Interviewer: How can a nanobody grip a surface where greasy side chains sit among polar and acidic ones? That is the problem posed by a helix and its neighboring strands and loops in this CobW C-terminal domain-containing protein from Deinococcus.

The target is: MISVSRTSALSTPNRRKSFTLEADQCLSLWGWQALTERIVTRPGHVLRVKGHLSLDAHPERLLVQAVRDVMTIEPTGQPRDNTCQLVVIGRDLNPSEEREFFARALTFQPSNPLARTGVAAER

The starting nanobody is: QVQLQESGGGLVQAGGSLRLSCVASGRISSFNMVVWFRQAPGKERKFVAAISFLFTLYAESVKGRFTISRDNAKNTVHLQMNSLKPEDTAVYYCHSMDVSSYEEYWGKGTQVTVSS

Backbone model:
């Protein structure tokens, strides 16, 4: 009962993959923090991230760009649309594992009732 | 266990400045996000600013007037508040979460009062 061919024989360090993380809902700030920590702890694997976010704590649609360990997040001036779409380019990534982590991050909510009462960024 | 303590609040006239501090007891990892919220009497708690290792983010109402910064050596986050307005009057809370353990930390708040 051998599964060696899945991991060692087919794995190449230079193979790059692109896949998309999508949601029709907002992320919490804490879900977003979890994603960013996953990105920065794997710099040899996640090479680029680009896309848009809706955060429940911010009223505007946010532009995200990451290359290696440098990330920017900027309000776009447009209202958030309660969607997230992030294109990830990386090496030796399993898209199913990344989508599973993202699905967990989407459900991540703080337990403090005050933090969960529809916090909104002020204008 | 991490505990947060805000300081630096007070009474100031419109146009003035205050600097809030949020000091953590215990270890906050370099990747933890610290968030300032504020709550005016009778209102829900609202996002003001956030800082993490990778980014800063501001509420539109404070952008250009407030600056969030971090001193990891002292486990301290600062909120420099300039050009204060009466609508900035609120109790200001700092907040952090350890995403590995999912534990949340809140300070007790510091009152900021801006008189016209």
């Amino acid at each position: 009962m051998i599964s060696v061919s899945r991991t060692s024989a087919l794995s190449t360090p230079n193979r790059r993959k692109s896949f998309t993380l999508e949601a029709d809902q907002c992320l919490s700030l804490w879900g977003w923090q979890a994603l960013t920590e996953r990105i920065v702890t794997r710099p040899g694997h996640v090479l680029r991230v680009k896309g848009h976010l809706s955060l429940d704590a911010h009223p505007e649609r946010l532009l995200v760009q990451a290359v290696r360990d440098v990330m920017t997040i900027e309000p776009t001036g447009q209202p958030r649309d309660n969607t997230c779409q992030l294109v990830v380019i990386g090496r030796d990534l399993n898209p199913s594992e990344e989508r599973e982590f993202f699905a967990r991050a989407l459900t991540f909510q703080p337990s403090n009732p005050l933090a969960r009462t529809g916090v909104a960024a002020e204008r | 266990q991490v505990q947060l303590q805000e300081s630096g609040g007070g009474l100031v006239q419109a146009g003035g400045s205050l600097r809030l501090s949020c000091v953590a007891s215990g270890r906050i990892s370099s990747f933890n996000m610290v968030v300032w919220f504020r709550q005016a009497p009778g209102k829900e708690r609202k996002f003001v600013a956030a800082i993490s290792f990778l980014f800063t983010l501001y509420a539109e109402s404070v952008k250009g007037r407030f600056t969030i910064s971090r001193d990891n050596a002292k486990n301290t986050v600062h909120l420099q508040m300039n050009s204060l307005k009466p609508e900035d009057t609120a109790v200001y809370y700092c907040h952090s979460m350890d995403v590995s353990s999912y534990e949340e930390y809140w300070g007790k708040g510091t009152q900021v009062t801006v008189s016209s």

Designer: Every structure and binding effect here is computed, with nothing made or measured. Numbering runs sequentially along each chain. Each variant is built on the template, the best design so far, and compared with it.

Interviewer: Binder F55, in CDR2, rests against target W32, T36 and I73. Does F55V make a better binder?

Designer: No, it is predicted to be poorer. Valine keeps only I73 and the binder shifts, probably because the short side chain cannot span the patch.

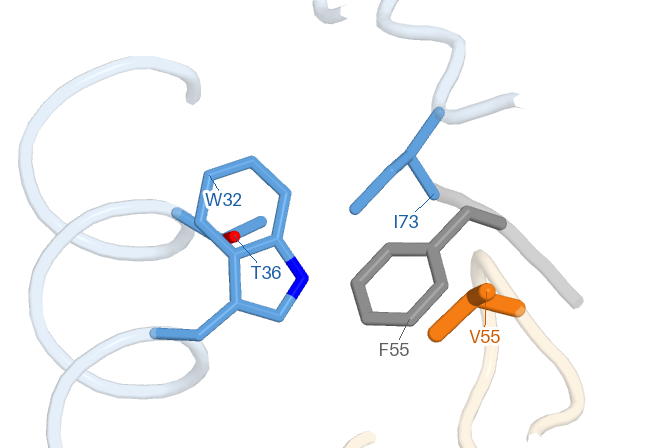
F55V beside target W32, T36 and I73, with the old side chain gray, the new one orange and target residues blue. In every panel, a dashed line is a polar contact in that particular model; the text goes by what most predictions agree on, which may be fewer bonds.

Interviewer: Y102, in CDR3, touches target F108. Do F55R and Y102L together reduce affinity?

Designer: Yes, predicted affinity falls sharply, and the binder has no reliable placement. A charge may suit the greasy patch badly, though either edit could contribute.

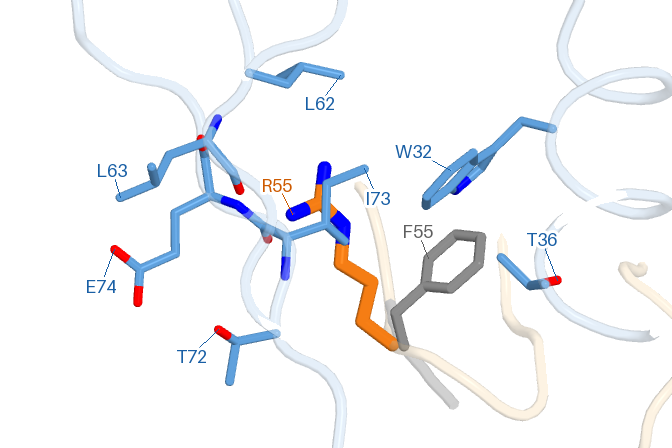
F55R, overlaid on the template's pose, near target W32, T36 and I73.

Interviewer: Verdict on F55W with S101R, where the CDR3 serine has no lasting contact?

Designer: Beneficial, by prediction, so this becomes the template. W55 keeps phenylalanine's partners and adds target M71, while the binder shifts and its L54 leaves target T36. R101 finds no steady partner, so the larger ring is the likelier cause, though it isn't isolated.

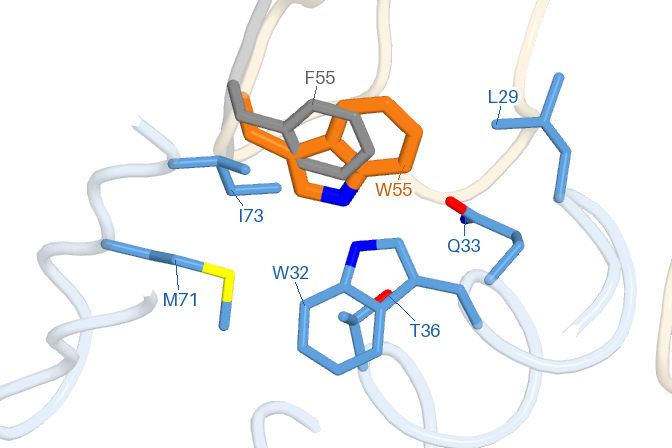
F55W among target W32, T36, M71 and I73.

Interviewer: F53 in CDR2 has no steady partner, and V99 in CDR3 meets target Q33, A34 and E37. How is binding affected by F53Y with V99T?

Designer: Hardly at all in the model, so the template stays. Y53 remains unengaged. T99 touches target Q33 and F108 and hydrogen-bonds to E37, perhaps an even trade of packing for polar contact.

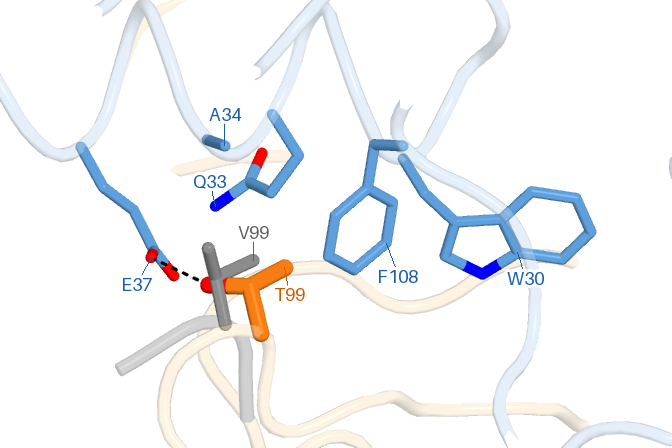
V99T near target Q33, A34, E37 and F108.

Interviewer: Is the binder better with W55T and Y102F, replacing the rings at target W32 and F108 respectively?

Designer: No, it is predicted to be far poorer, with no trustworthy pose. Y102F removes only a hydroxyl, so I suspect the loss of tryptophan's broad surface.

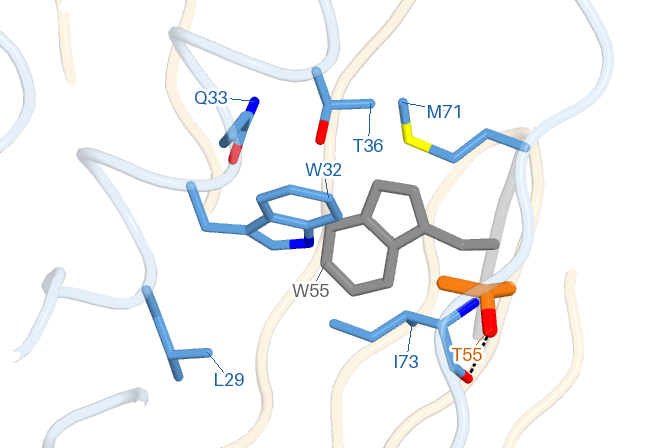
W55T near target W32, T36, M71 and I73.

Interviewer: L57, in CDR2, lies against target H58 and L62. Does L57D, paired with F53L at the unengaged position, reduce affinity?

Designer: Yes, steeply, in the prediction. L53 has no partner, and D57 only grazes target L29, A57 and H58. The binder shifts, losing the backbone hydrogen bond from its Y58 to target H58. A carboxylate probably fits poorly where leucine was sheltered.

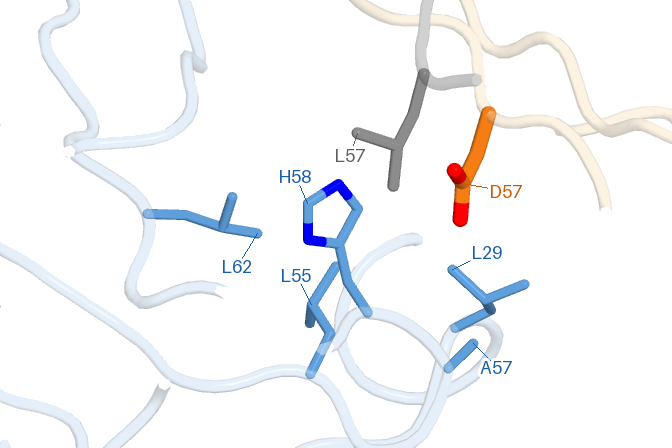
L57D near target L29, A57, H58 and L62.

Interviewer: F31, in CDR1, just brushes target Q33. Verdict on F31Y?

Designer: Neutral, as modelled. Tyrosine reaches target E37 and V40 and gains a backbone hydrogen bond with Q33. These contacts don't explain the lack of gain.

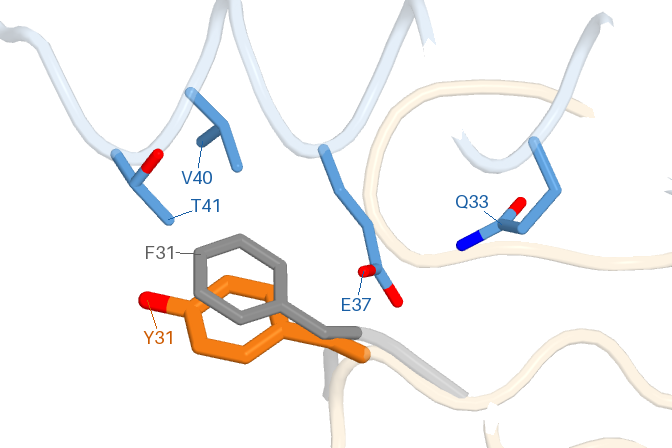
F31Y beside target Q33, E37 and V40.

Interviewer: Binder Y58 has that backbone bond to target H58, and Y102 touches target F108. How do Y58I and Y102A affect binding?

Designer: They don't, really, in the prediction. I58 keeps the bond, which presumably needs no particular side chain. A102 loses F108, while binder R45 gains a hydrogen bond to target L114's backbone. The ring at 102 seems dispensable.

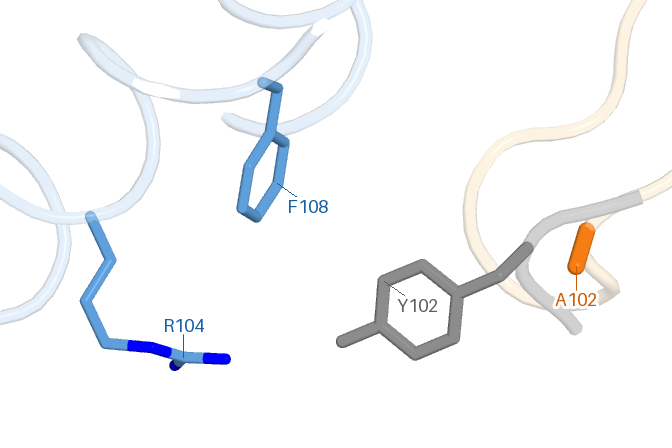
Y102A near target R104 and F108.

Interviewer: W55 covers the patch around target W32, and L57 meets target H58 and L62. Does W55R with L57H give a better binder?

Designer: No, a much poorer one is predicted, and its placement is uncertain. Both edits make hydrophobic contacts more polar, a plausible cost that I can't divide between them.

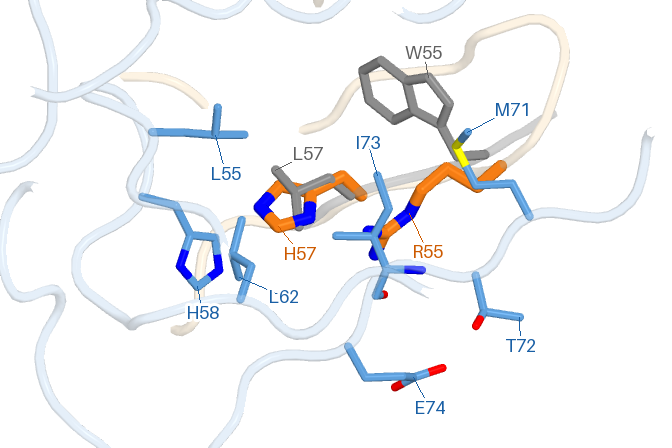
W55R and L57H, overlaid on the template's pose, near target H58, L62, M71 and I73.

Interviewer: H95, in CDR3, touches target W30, and F31 skims target Q33. Do F31L and H95Y reduce affinity?

Designer: No, computed affinity seems steady, and the template stands. L31 has no lasting contact, Y95 meets target A115 instead of W30, and binder F37 picks up target T117. The gains may offset the losses.

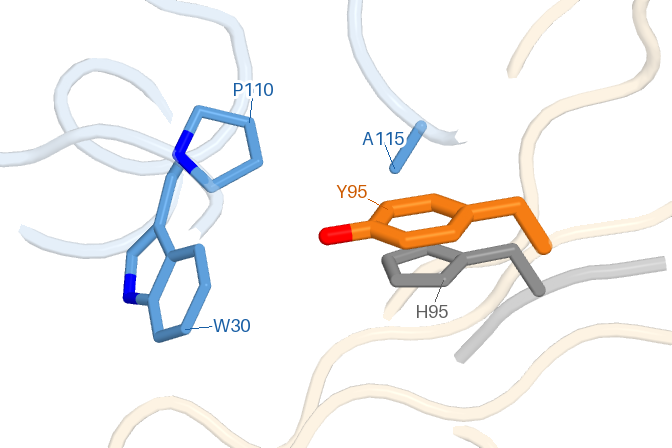
H95Y near target W30, P110 and A115.

Interviewer: M97, in CDR3, leans on target W30, and Y102 on target F108. Verdict on M97T with Y102W?

Designer: Detrimental, the model says. Both new residues keep the same partners, so the contacts leave this unexplained.

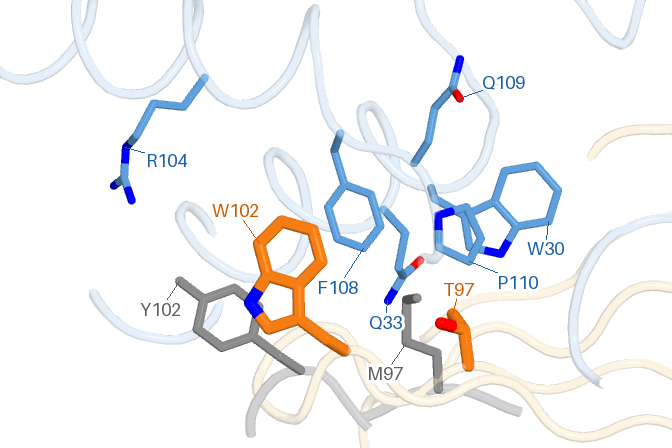
M97T and Y102W near target W30, F108 and P110.

Interviewer: How is binding affected by F31N and M97A, at the positions by target Q33 and W30?

Designer: Positively, in the prediction, and both enter the template. N31 makes a backbone hydrogen bond with Q33, while A97 only skims target W30 and E37. Binder W55 gains a hydrogen bond to target T36, and binder F37 reaches target A115 and T117. Smaller residues may let the surfaces settle together, but neither edit earns the credit alone.

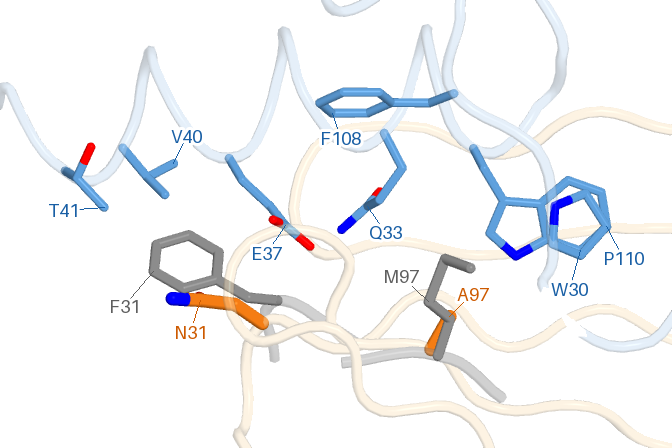
F31N and M97A near target W30, Q33 and E37.

Interviewer: V35, in CDR1, touches target L29. E104, in CDR3, lies along target P110 and S111, hydrogen-bonding to the serine's side chain and backbone. Is the binder better with V35Y and E104D?

Designer: No, it is predicted to be poorer. Y35 adds hydrogen bonds to target L29 and Q33, but the pose shifts and binder M33 loses target L29 and W30. D104 keeps only the bond to the serine's side chain. Crowding at 35 or shorter reach at 104 could be responsible.

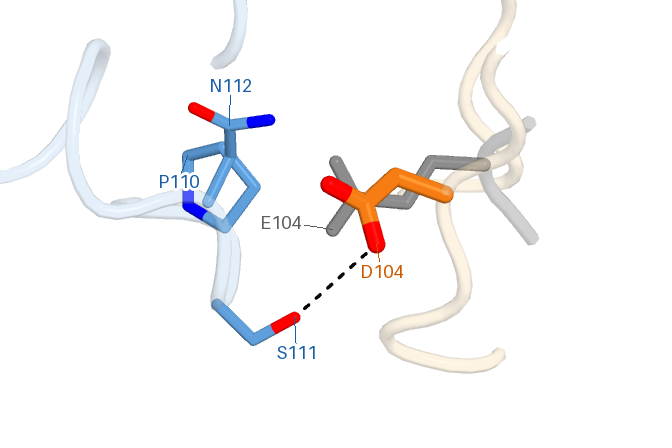
E104D beside target P110, S111 and N112.

Interviewer: S100, in CDR3, hydrogen-bonds to target E37 through backbone and side chain. Does S100D reduce affinity?

Designer: Yes, predicted affinity decreases. D100 has no steady contact, and the binder shifts, losing target L114, A115 and T117. Swapping a hydrogen-bond donor for an acid probably repels E37.

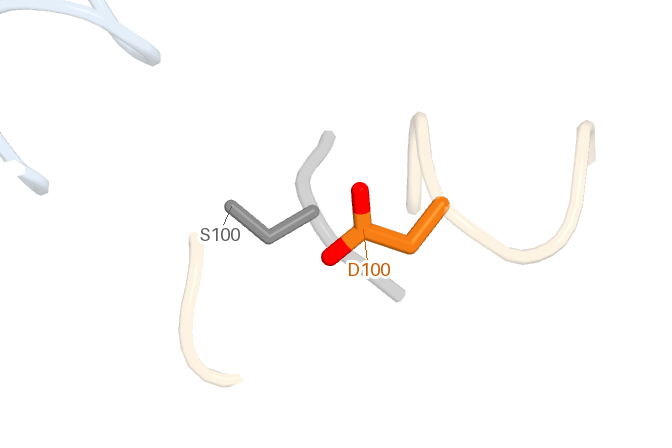
S100D, with the old binder overlaid on the new pose and no target residue close enough to draw.

Interviewer: In CDR2, S52 hydrogen-bonds to target Q33, and F53 now touches target V40. Verdict on S52K with F53L?

Designer: Strongly detrimental, by prediction. K52 trades that bond for contact with target T36, L53 hardly reaches V40, and the shifted binder loses N31's bond to Q33. Lysine may be too long here, though F53L appears in both this variant and the L57D one, so it could share the blame.

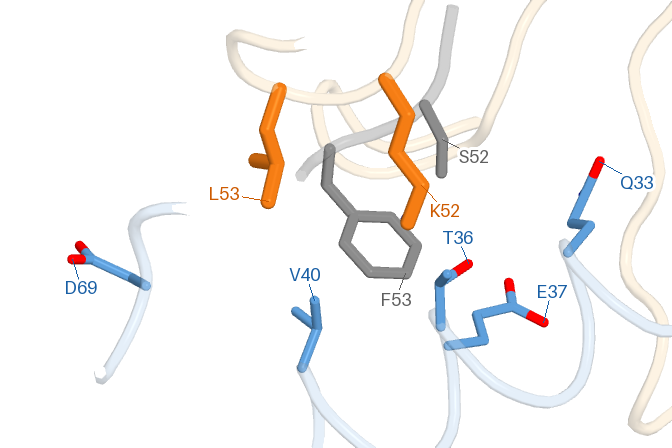
S52K and F53L near target Q33, T36 and V40.

Interviewer: D98, in CDR3, sits close to target E37. How does D98T affect binding?

Designer: Positively, as computed, making this the template. Threonine has only faint contact with E37, so the gain probably comes from removing repulsion between two acids.

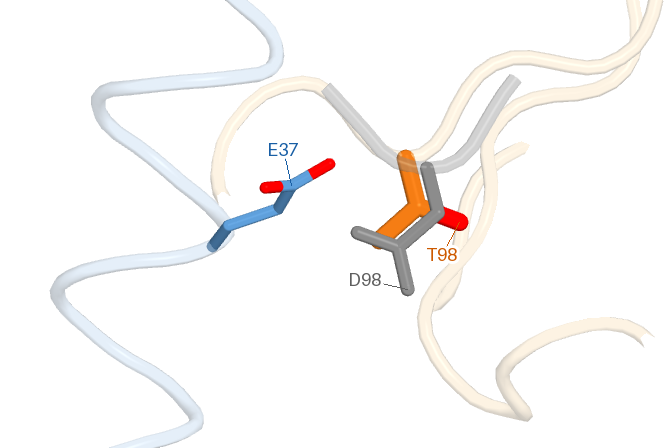
D98T beside target E37.

Interviewer: M33, in CDR1, touches target L29, W30 and Q33. V99 meets target W30, Q33, A34 and F108, with a backbone bond to E37. Does M33K with V99F make a better binder?

Designer: No, a far poorer one is predicted. K33 forms a salt bridge with E37 but leaves L29 and W30. F99 reaches target F101 and R104 but gives up W30, Q33 and the backbone bond. Binder N31 and S52 also lose their bonds to Q33. The salt bridge apparently cannot repay so much disruption.

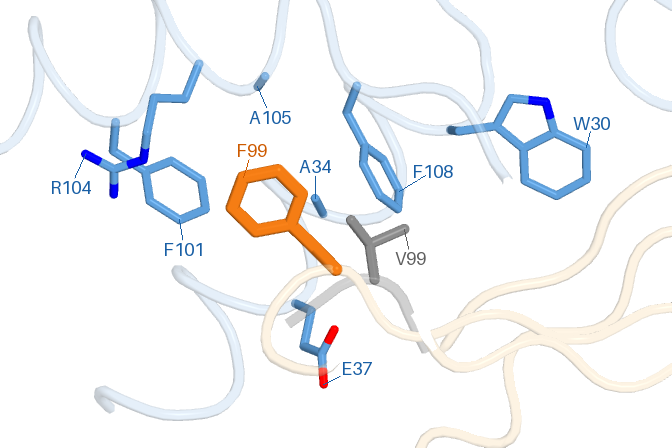
V99F near target A34, F101, R104 and F108.

Interviewer: Does L57M, replacing the leucine against target H58 and L62, reduce affinity?

Designer: Yes, modelled affinity drops. Methionine keeps both partners and adds target L55, but binder Y58 loses its backbone bond to H58. Leucine's shape may help hold that stretch in place.

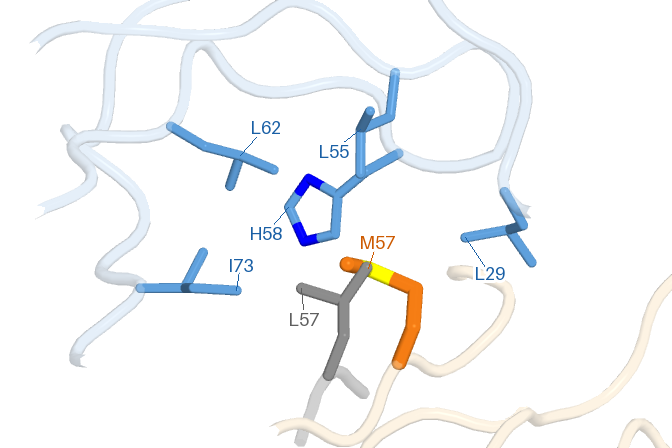
L57M near target L55, H58 and L62.

Interviewer: Which design is best overall?

Designer: The one carrying F31N, F55W, M97A, D98T and S101R. It is predicted to bind far better than the start, with a confidently modelled interface.

Its sequence is: QVQLQESGGGLVQAGGSLRLSCVASGRISSNNMVVWFRQAPGKERKFVAAISFLWTLYAESVKGRFTISRDNAKNTVHLQMNSLKPEDTAVYYCHSATVSRYEEYWGKGTQVTVSS

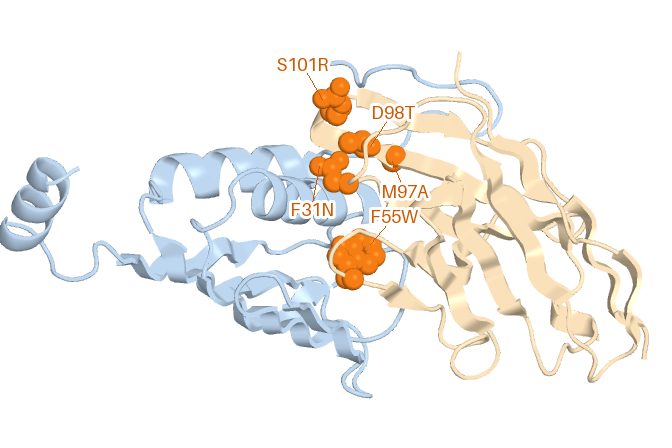
The final complex, with the target pale blue, the binder pale orange and side chains that differ from the start as orange spheres.

Interviewer: What does this target want from a binder?

Designer: The predictions favor a large aromatic at binder 55, covering target W32, T36, M71 and I73, and leucine at 57 against target H58 and L62. They favor keeping hydrophobic M33, V35 and V99 around target L29 and W30, F53 at target V40, and E104 reaching target S111, though those positions changed only in pairs.

Near target Q33 and E37, they favor small, uncharged residues: N31, S52 and S100 for hydrogen bonds, alongside A97 and T98. The side chains at binder 58 and 102 look less demanding. The predictions argue against acids facing E37, small or charged residues at 55, polar ones at 57, and new contacts that cost existing packing or backbone bonds.